The target is a MoaD/ThiS family protein from Chloroflexota. Its site comprises a largely nonpolar patch of β-strands, the neighbouring loops, a helical arginine and part of the C-terminal tail.

Target sequence: MAILRIPSALRRYADGQAKISVTGATVGELLTALEKTHPTLRSRICDEKGQVKHFINIFVNQDEIRTLAGLDSAIGEQDEVSIIPAMAGGS

Starting minibinder, 89 residues: SPNPRANISREELRAYLRGFREDVVAWGEENPGFSREDLQQLLSIIDYLINDEEDAAAIVRIANTLAEGYAAQGKEELAELLRRMAARL

The two are predicted to dock like this:
């Protein structure tokens, strides 16, 4: 299991939690698992096609996934996945 | 910055970030040709750093990582503003 760090702006979609444990060997698998437990949070991160919204940045530890393998980026049990939201105006 | 200010207080850090945020807002008002989406992206990143990060070293790493990614997308102005924010820490 990996730790998902939830930014203050999105905690209302995770029952107020700053961190949750989520399964998945990749970021894509983590987001799929998140759909089952926190579907509203997942909908704020991904579009209807399952892609990460362009104004959302996902980090595995200190690395942004677009510099790694995107949704195929690996997650180990000691890793933290962070969601850095940008609030697109009027989107 | 290759040498983050290890003794900057949390309050000094937040004050700097809030001041930089205000400068970005003012700059955006004086630059209506700049993408409103990119401006909102930058402001939201700054808000995240104010609210969800604890120290200057983490903030510098995140800002520079994001700047590199935005530069790769051709968003050079956004990348430069992020680098400028990080360079003063």
């Amino acid at each position: 299991m990996a730790i998902l760090r939830i930014p203050s702006a999105l905690r209302r979609y995770a029952d107020g939690q700053a961190k949750i444990s989520v399964t998945g060997a990749t970021v894509g698998e983590l987001l799929t698992a998140l759909e089952k437990t926190h579907p509203t949070l997942r909908s704020r991160i991904c579009d209807e096609k399952g892609q990460v919204k362009h104004f959302i940045n996902i980090f595995v530890n200190q690395d942004e996934i677009r510099t790694l393998a995107g949704l195929d980026s690996a997650i180990g049990e000691q890793d933290e996945v962070s969601i850095i939201p940008a609030m697109a105006g009027g989107s | 910055s290759p040498n983050p200010r290890a003794n900057i207080s949390r309050e000094e850090l937040r004050a700097y970030l809030r001041g930089f945020r205000e400068d970005v807002v003012a700059w955006g008002e004086e630059n209506p040709g700049f993408s409103r989406e990119d401006l909102q992206q930058l402001l939201s990143i700054i808000d995240y750093l104010i609210n969800d990060e604890e120290d200057a070293a983490a903030i510098v790493r995140i800002a520079n990582t994001l700047a590199e990614g935005y530069a790769a997308q051709g968003k050079e102005e956004l990348a430069e503003l992020l680098r400028r924010m990080a360079a003063r820490l």

All structures and binding outcomes here are predictions, with no affinity measurements behind them. The binder initially meets the target through helices 2 and 3 and the loop between them. Each round makes substitutions in the current lead, the best binder so far.

Round 1 combines Tyr48His with Glu53Asp and ranks far worse than the starting design. In helix 2, Tyr48 rests against target Pro7 and Ile84, while loop residue Glu53 forms a salt bridge with target Arg5. A smaller, more polar ring and a shorter acid may serve these contacts poorly, but the variant cannot be placed reliably.

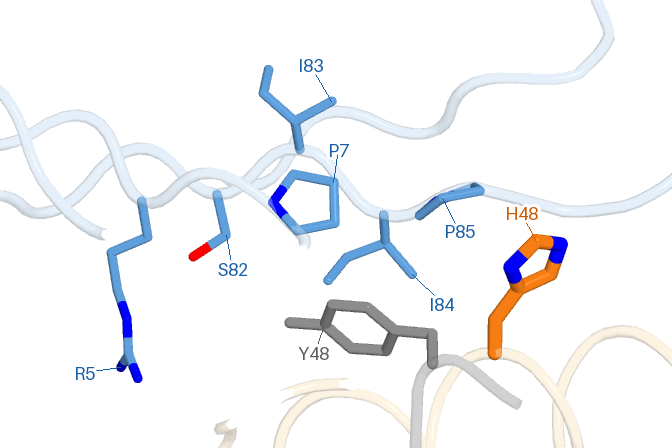
Tyr48His near target Pro7 and Ile84, with the old side chain gray, the new one orange and target residues blue. The close-ups each come from a single predicted structure, whose polar contacts are dashed; the discussion ignores those that don't recur across predictions.

In round 2, Gln41Leu and Ile62Leu are predicted to weaken binding greatly. Gln41 in helix 2 lies against target Phe55 and Ala86, and Ile62 in helix 3 grazes target Phe59 and Ile84. Leucine may have the wrong shape at either position, although the new binding geometry is too uncertain to tell.

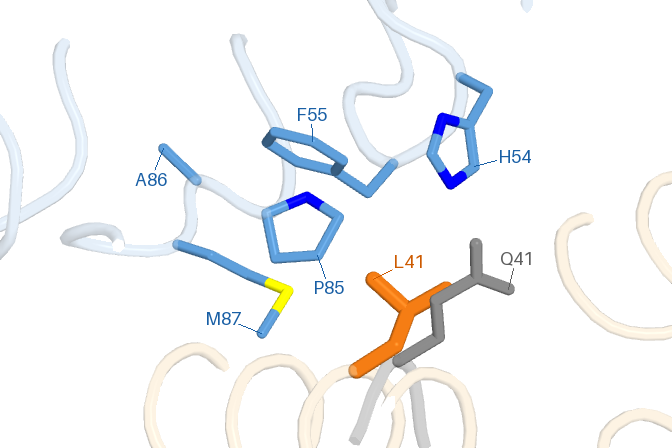
Gln41Leu beside target Phe55 and Ala86.

Round 3 introduces Ser44Leu and Leu66His, and computed binding goes down sharply. Ser44 in helix 2 hydrogen-bonds to the backbone of target Met87, which a leucine side chain cannot do. Leu66 in helix 3 covers target Asn57 and Phe59, where histidine would offer a more polar surface. No dependable complex emerges.

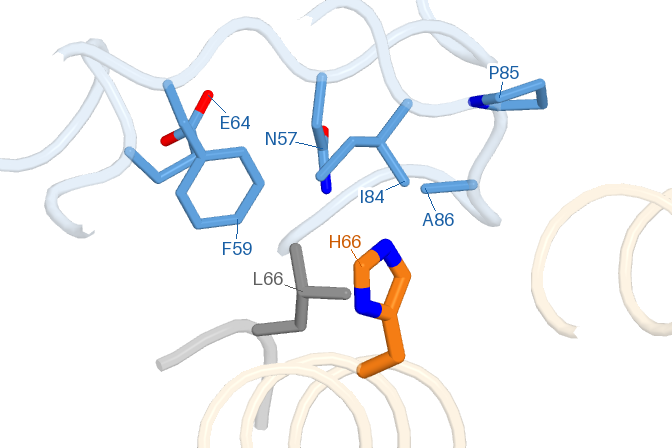
Leu66His near target Asn57 and Phe59.

Ser44Phe with Asp52Ser, in round 4, has a strongly negative predicted effect. Asp52 in helix 2 hydrogen-bonds to the side chain and backbone of target Ser8 and pairs with target Arg11. Serine lacks that charge, and phenylalanine at binder position 44 may crowd the target's tail, though the variant's placement is unresolved.

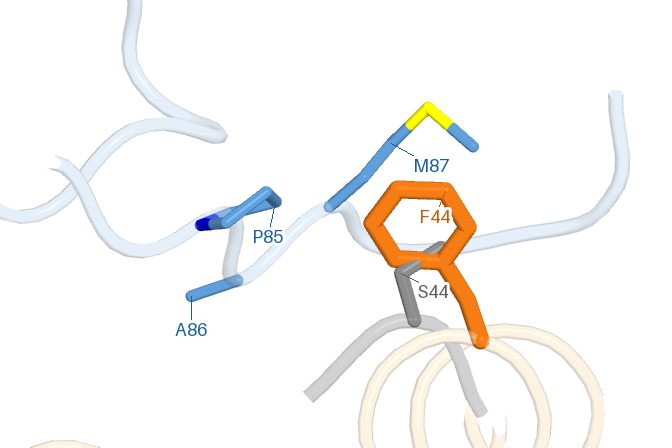
Ser44Phe beside target Pro85, Ala86 and Met87.

Round 5 pairs Gln40Leu with Leu66Tyr and ranks far worse, so the starting design remains the current lead. Gln40 in helix 2 contacts target Ala88, and leucine removes its polar tip. Tyrosine may be too large or polar for the place Leu66 occupies on target Phe59, but no trustworthy geometry supports this.

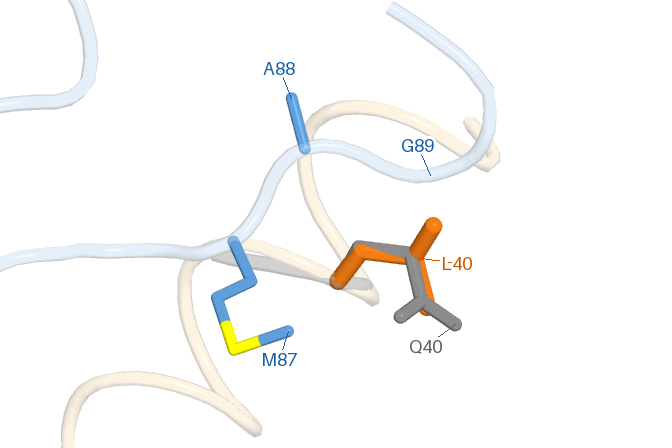
Gln40Leu near target Met87, Ala88 and Gly89, with the variant superimposed on the earlier design's pose.

Round 6 pairs Gln41Ala with Ala58Arg and ranks better, becoming the current lead. Ala41 keeps the contact with target Ala86 and gives up target Phe55. In helix 3, where Ala58 had no persistent partner, Arg58 hydrogen-bonds to target Gln62, Ser82 and the Asn61 backbone, despite the like charge of target Arg5 nearby. Binder Ser44 also gains a hydrogen bond to the target Pro85 backbone, and binder Ile45 now meets target Ala86. Alanine may let the tail settle closer while arginine adds a polar anchor, but their contributions cannot be separated.

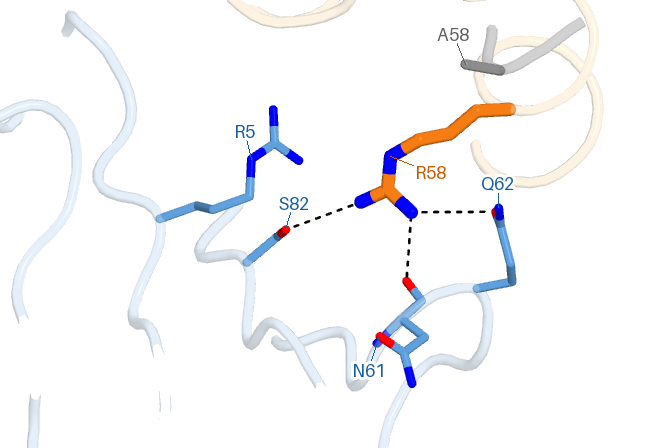
Ala58Arg among target Arg5, Asn61, Gln62 and Ser82.

With Asn3Glu and Glu76Thr in round 7, computed binding is essentially unchanged, and neither is kept. These positions, in the binder's N-terminal loop and helix 4, make no lasting target contact before or after.

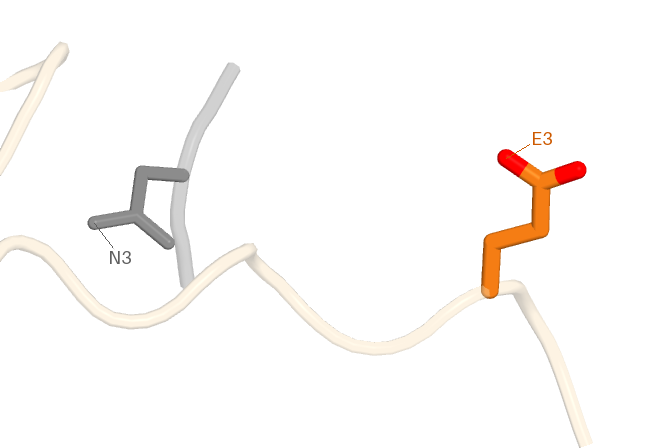
Asn3Glu, with the old binder superimposed on the new pose and no target residue near enough to draw.

Round 8, Glu37Asp plus Arg58Gln, is expected to reduce affinity. Gln58 only brushes target Gln62 and lacks the arginine's hydrogen bonds, while Asp37 in helix 2 loses a marginal contact with target His54. The lost hydrogen bonds seem the likelier cause, although the pair does not isolate them.

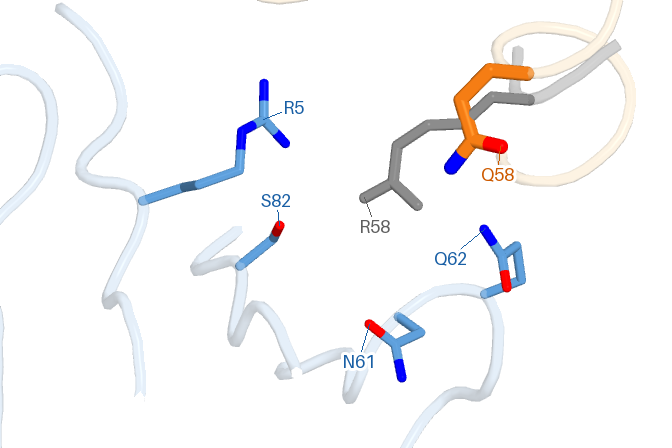
Arg58Gln near target Asn61, Gln62 and Ser82.

Glu53Asp and Tyr70Met together rank far worse in round 9. Aspartate may reach target Arg5 less easily than Glu53 does, and methionine removes a helix 3 ring that lightly touches target Ala86. Both variants carrying Asp53 lack a reliable binding mode, but each has a second substitution.

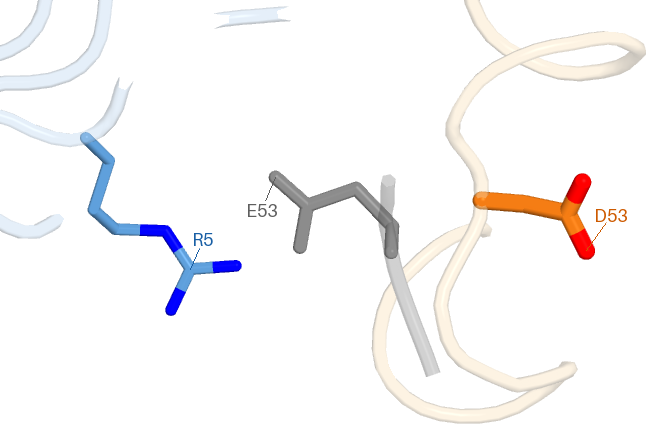
Glu53Asp beside target Arg5.

In round 10, Asp52Glu and Leu81Phe send computed binding down steeply. Glu52 retains the aspartate's contacts, including the salt bridge to target Arg11, and position 81 in helix 4 stays off the interface. Binder Gln40 loses touch with target Ala88, but the contacts do not explain so large a drop.

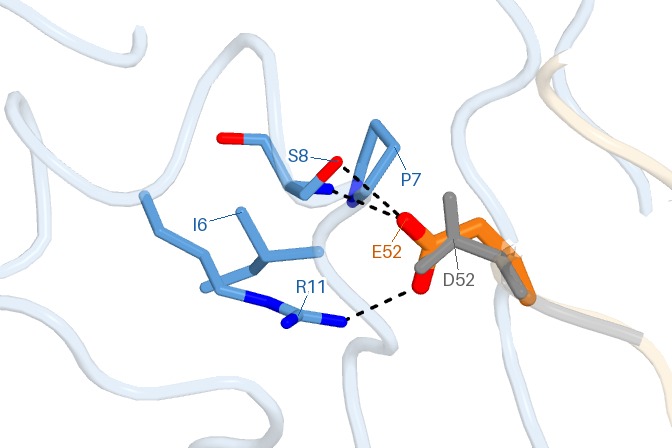
Asp52Glu near target Pro7, Ser8 and Arg11.

Round 11 tests Tyr48Phe with Arg58Ser, and the predicted effect is strongly negative. Phenylalanine keeps the ring that meets target Pro7 and Ile84 but lacks the hydroxyl, while serine is probably too short to bridge target Asn61 and Ser82. With the complex poorly defined, either could be responsible.

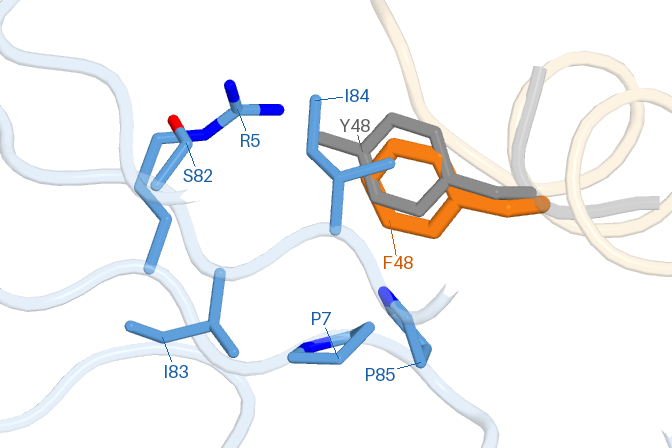
Tyr48Phe near target Pro7 and Ile84, with the variant overlaid on the earlier design's pose.

Ser44Val and Asp52Trp, in round 12, are predicted to weaken binding severely. Valine has no hydroxyl for the backbone of the target's tail, and tryptophan puts a bulky neutral ring where a carboxylate engaged target Ser8 and Arg11. Both polar anchors are probably disrupted, and no convincing arrangement is found.

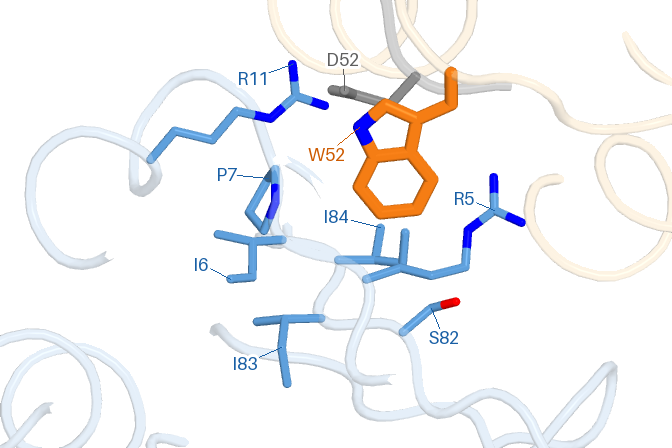
Asp52Trp among target Arg5, Pro7, Arg11 and Ile84.

Round 13 makes Glu37Lys and Ala41Leu and ranks far worse. Lys37 still skims target His54, and Leu41 still contacts target Ala86. However, binder Gln40 leaves target Ala88, and binder Ser44 loses its bond to target Pro85. A larger residue at position 41 may displace the tail, consistent with rounds 2 and 6, though the charge reversal could also contribute.

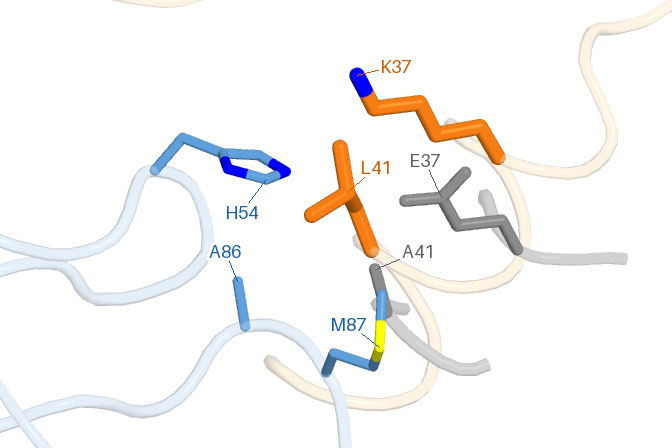
Ala41Leu and Glu37Lys near target His54, Ala86 and Met87.

In round 14, Ile45Glu with Asp52Leu is expected to reduce affinity greatly. The first puts a charge where helix 2 meets the methyl group of target Ala86, and the second removes the charge facing target Arg11. Both are plausible mismatches, although the new contacts cannot be assigned.

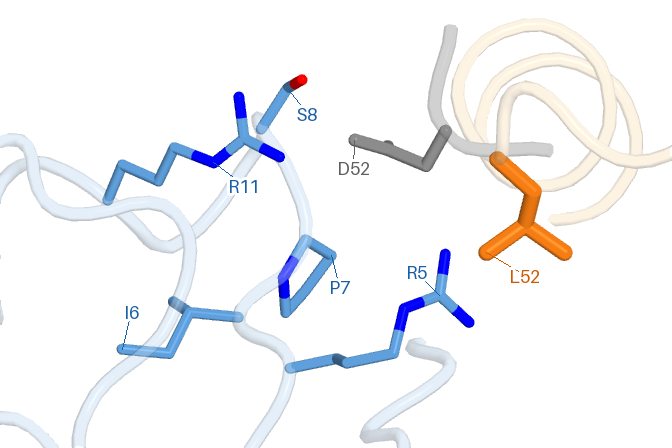
Asp52Leu near target Ser8 and Arg11, with the variant superimposed on the earlier design's pose.

Round 15 brings Ile45Val and Arg61Ala, and computed binding falls sharply. Val45 still touches target Ala86. In helix 3, Ala61 still touches target Gln62 but loses the arginine's hydrogen bond to that backbone and its salt bridge with target Asp63. Binder Gln40 and Ala41 also lose their packing on the tail, and binder Ser44 its bond to target Pro85, suggesting that both helices sit more loosely.

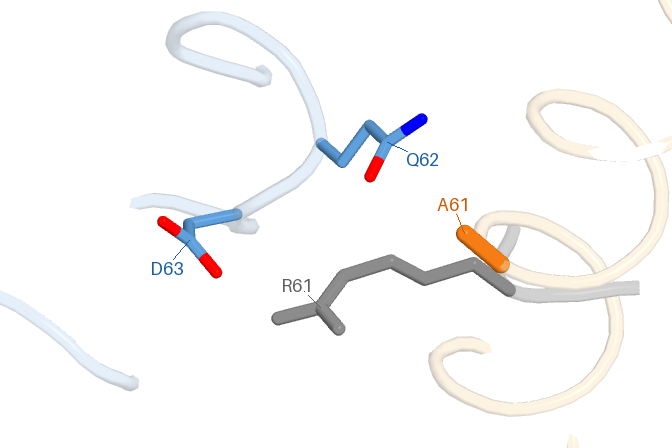
Arg61Ala beside target Gln62 and Asp63.

For Glu37Leu and Asp52Met in round 16, the predicted effect is large and negative. Glu37 has only a glancing contact with target His54, so methionine's inability to replace the carboxylate at target Ser8 and Arg11 is the likelier cause. The variant's orientation is uncertain.

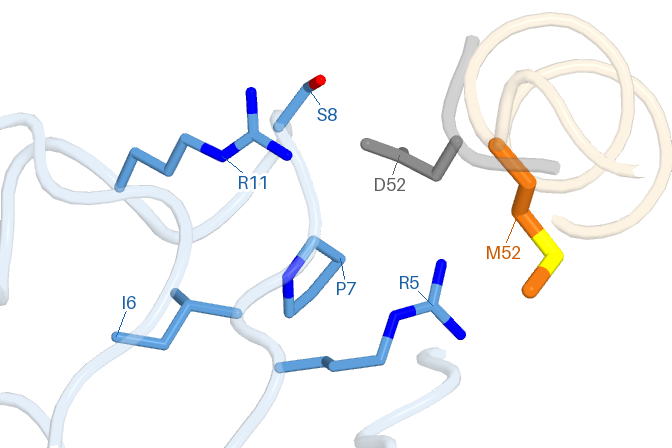
Asp52Met near target Pro7, Ser8 and Arg11, with the variant overlaid on the earlier design's pose.

Round 17 combines Asp52Asn and Glu53Gly and ranks far worse. The pair removes the charges that meet target Arg11 and Arg5, and no reliable complex results. Asparagine preserves size and some hydrogen bonding, which suggests that charge matters, although glycine may also loosen the binder's loop.

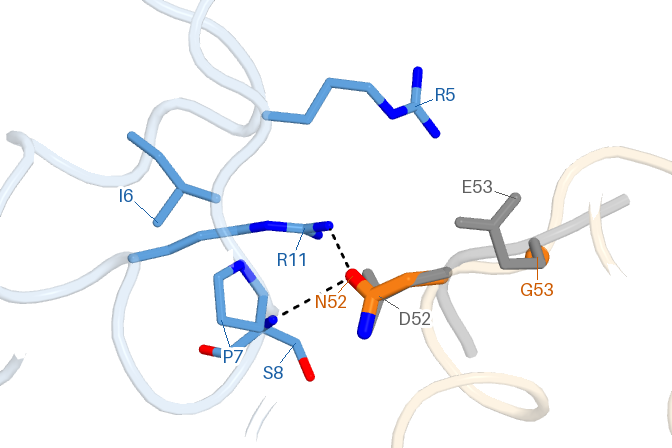
Asp52Asn and Glu53Gly near target Arg5, Ser8 and Arg11.

Round 18 combines Gly28Ala and Leu49Phe and is predicted to strengthen binding, so both are kept. Neither position, in helices 1 and 2 respectively, contacts the target consistently before or after, and binder Arg58 loses its hydrogen bond to target Gln62. The contacts therefore do not explain the gain. Alanine may stabilize its helix, or phenylalanine may improve the binder's internal packing.

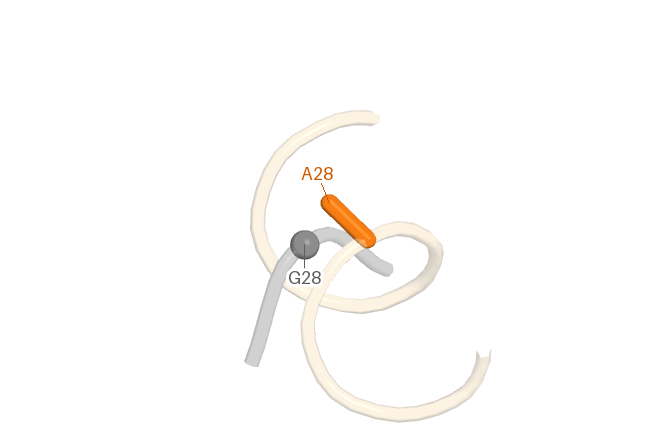
Gly28Ala, with no target residue near enough to draw.

The best design overall is that of round 18, carrying Gly28Ala, Gln41Ala, Leu49Phe and Ala58Arg. It ranks far better than the start, and its interface is predicted with confidence.

Final sequence: SPNPRANISREELRAYLRGFREDVVAWAEENPGFSREDLQALLSIIDYFINDEEDAARIVRIANTLAEGYAAQGKEELAELLRRMAARL

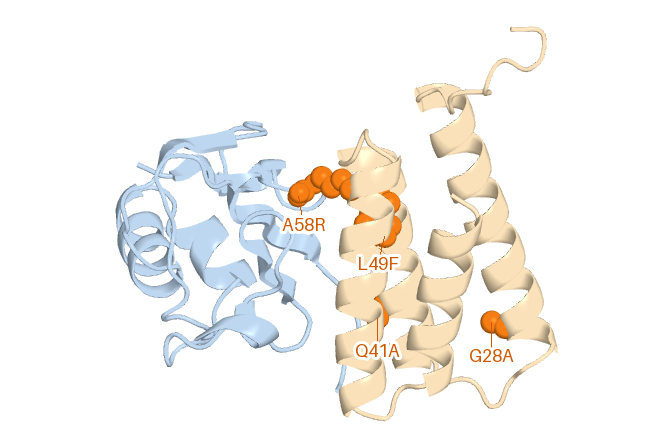
The final complex, with the target pale blue, the binder pale orange and side chains that differ from the start as orange spheres.

The predictions favor a binder that fits closely along target Pro85 to Met87, using a small residue at binder position 41, a serine hydroxyl at 44 and a nonpolar isoleucine at 45. They retain binder Tyr48 against target Pro7 and Ile84, and binder Ile62, Thr65 and Leu66 around target Phe59. At the polar edges, they favor binder Asp52 for target Ser8 and Arg11, binder Glu53 for target Arg5, and long hydrogen-bond donors, Arg58 and Arg61, near target Asn61, Gln62 and Ser82. Away from the interface, Ala28 and Phe49 are favored together.

The binder changes to avoid, by these predictions, are added bulk at 41 or 44, a charged or smaller residue at 45, polar rings at 66, shorter side chains at 58 or 61, and replacement of Tyr48, Asp52 or Glu53, even by similar residues. Because every substitution is tested alongside another, these preferences for single positions remain inferences.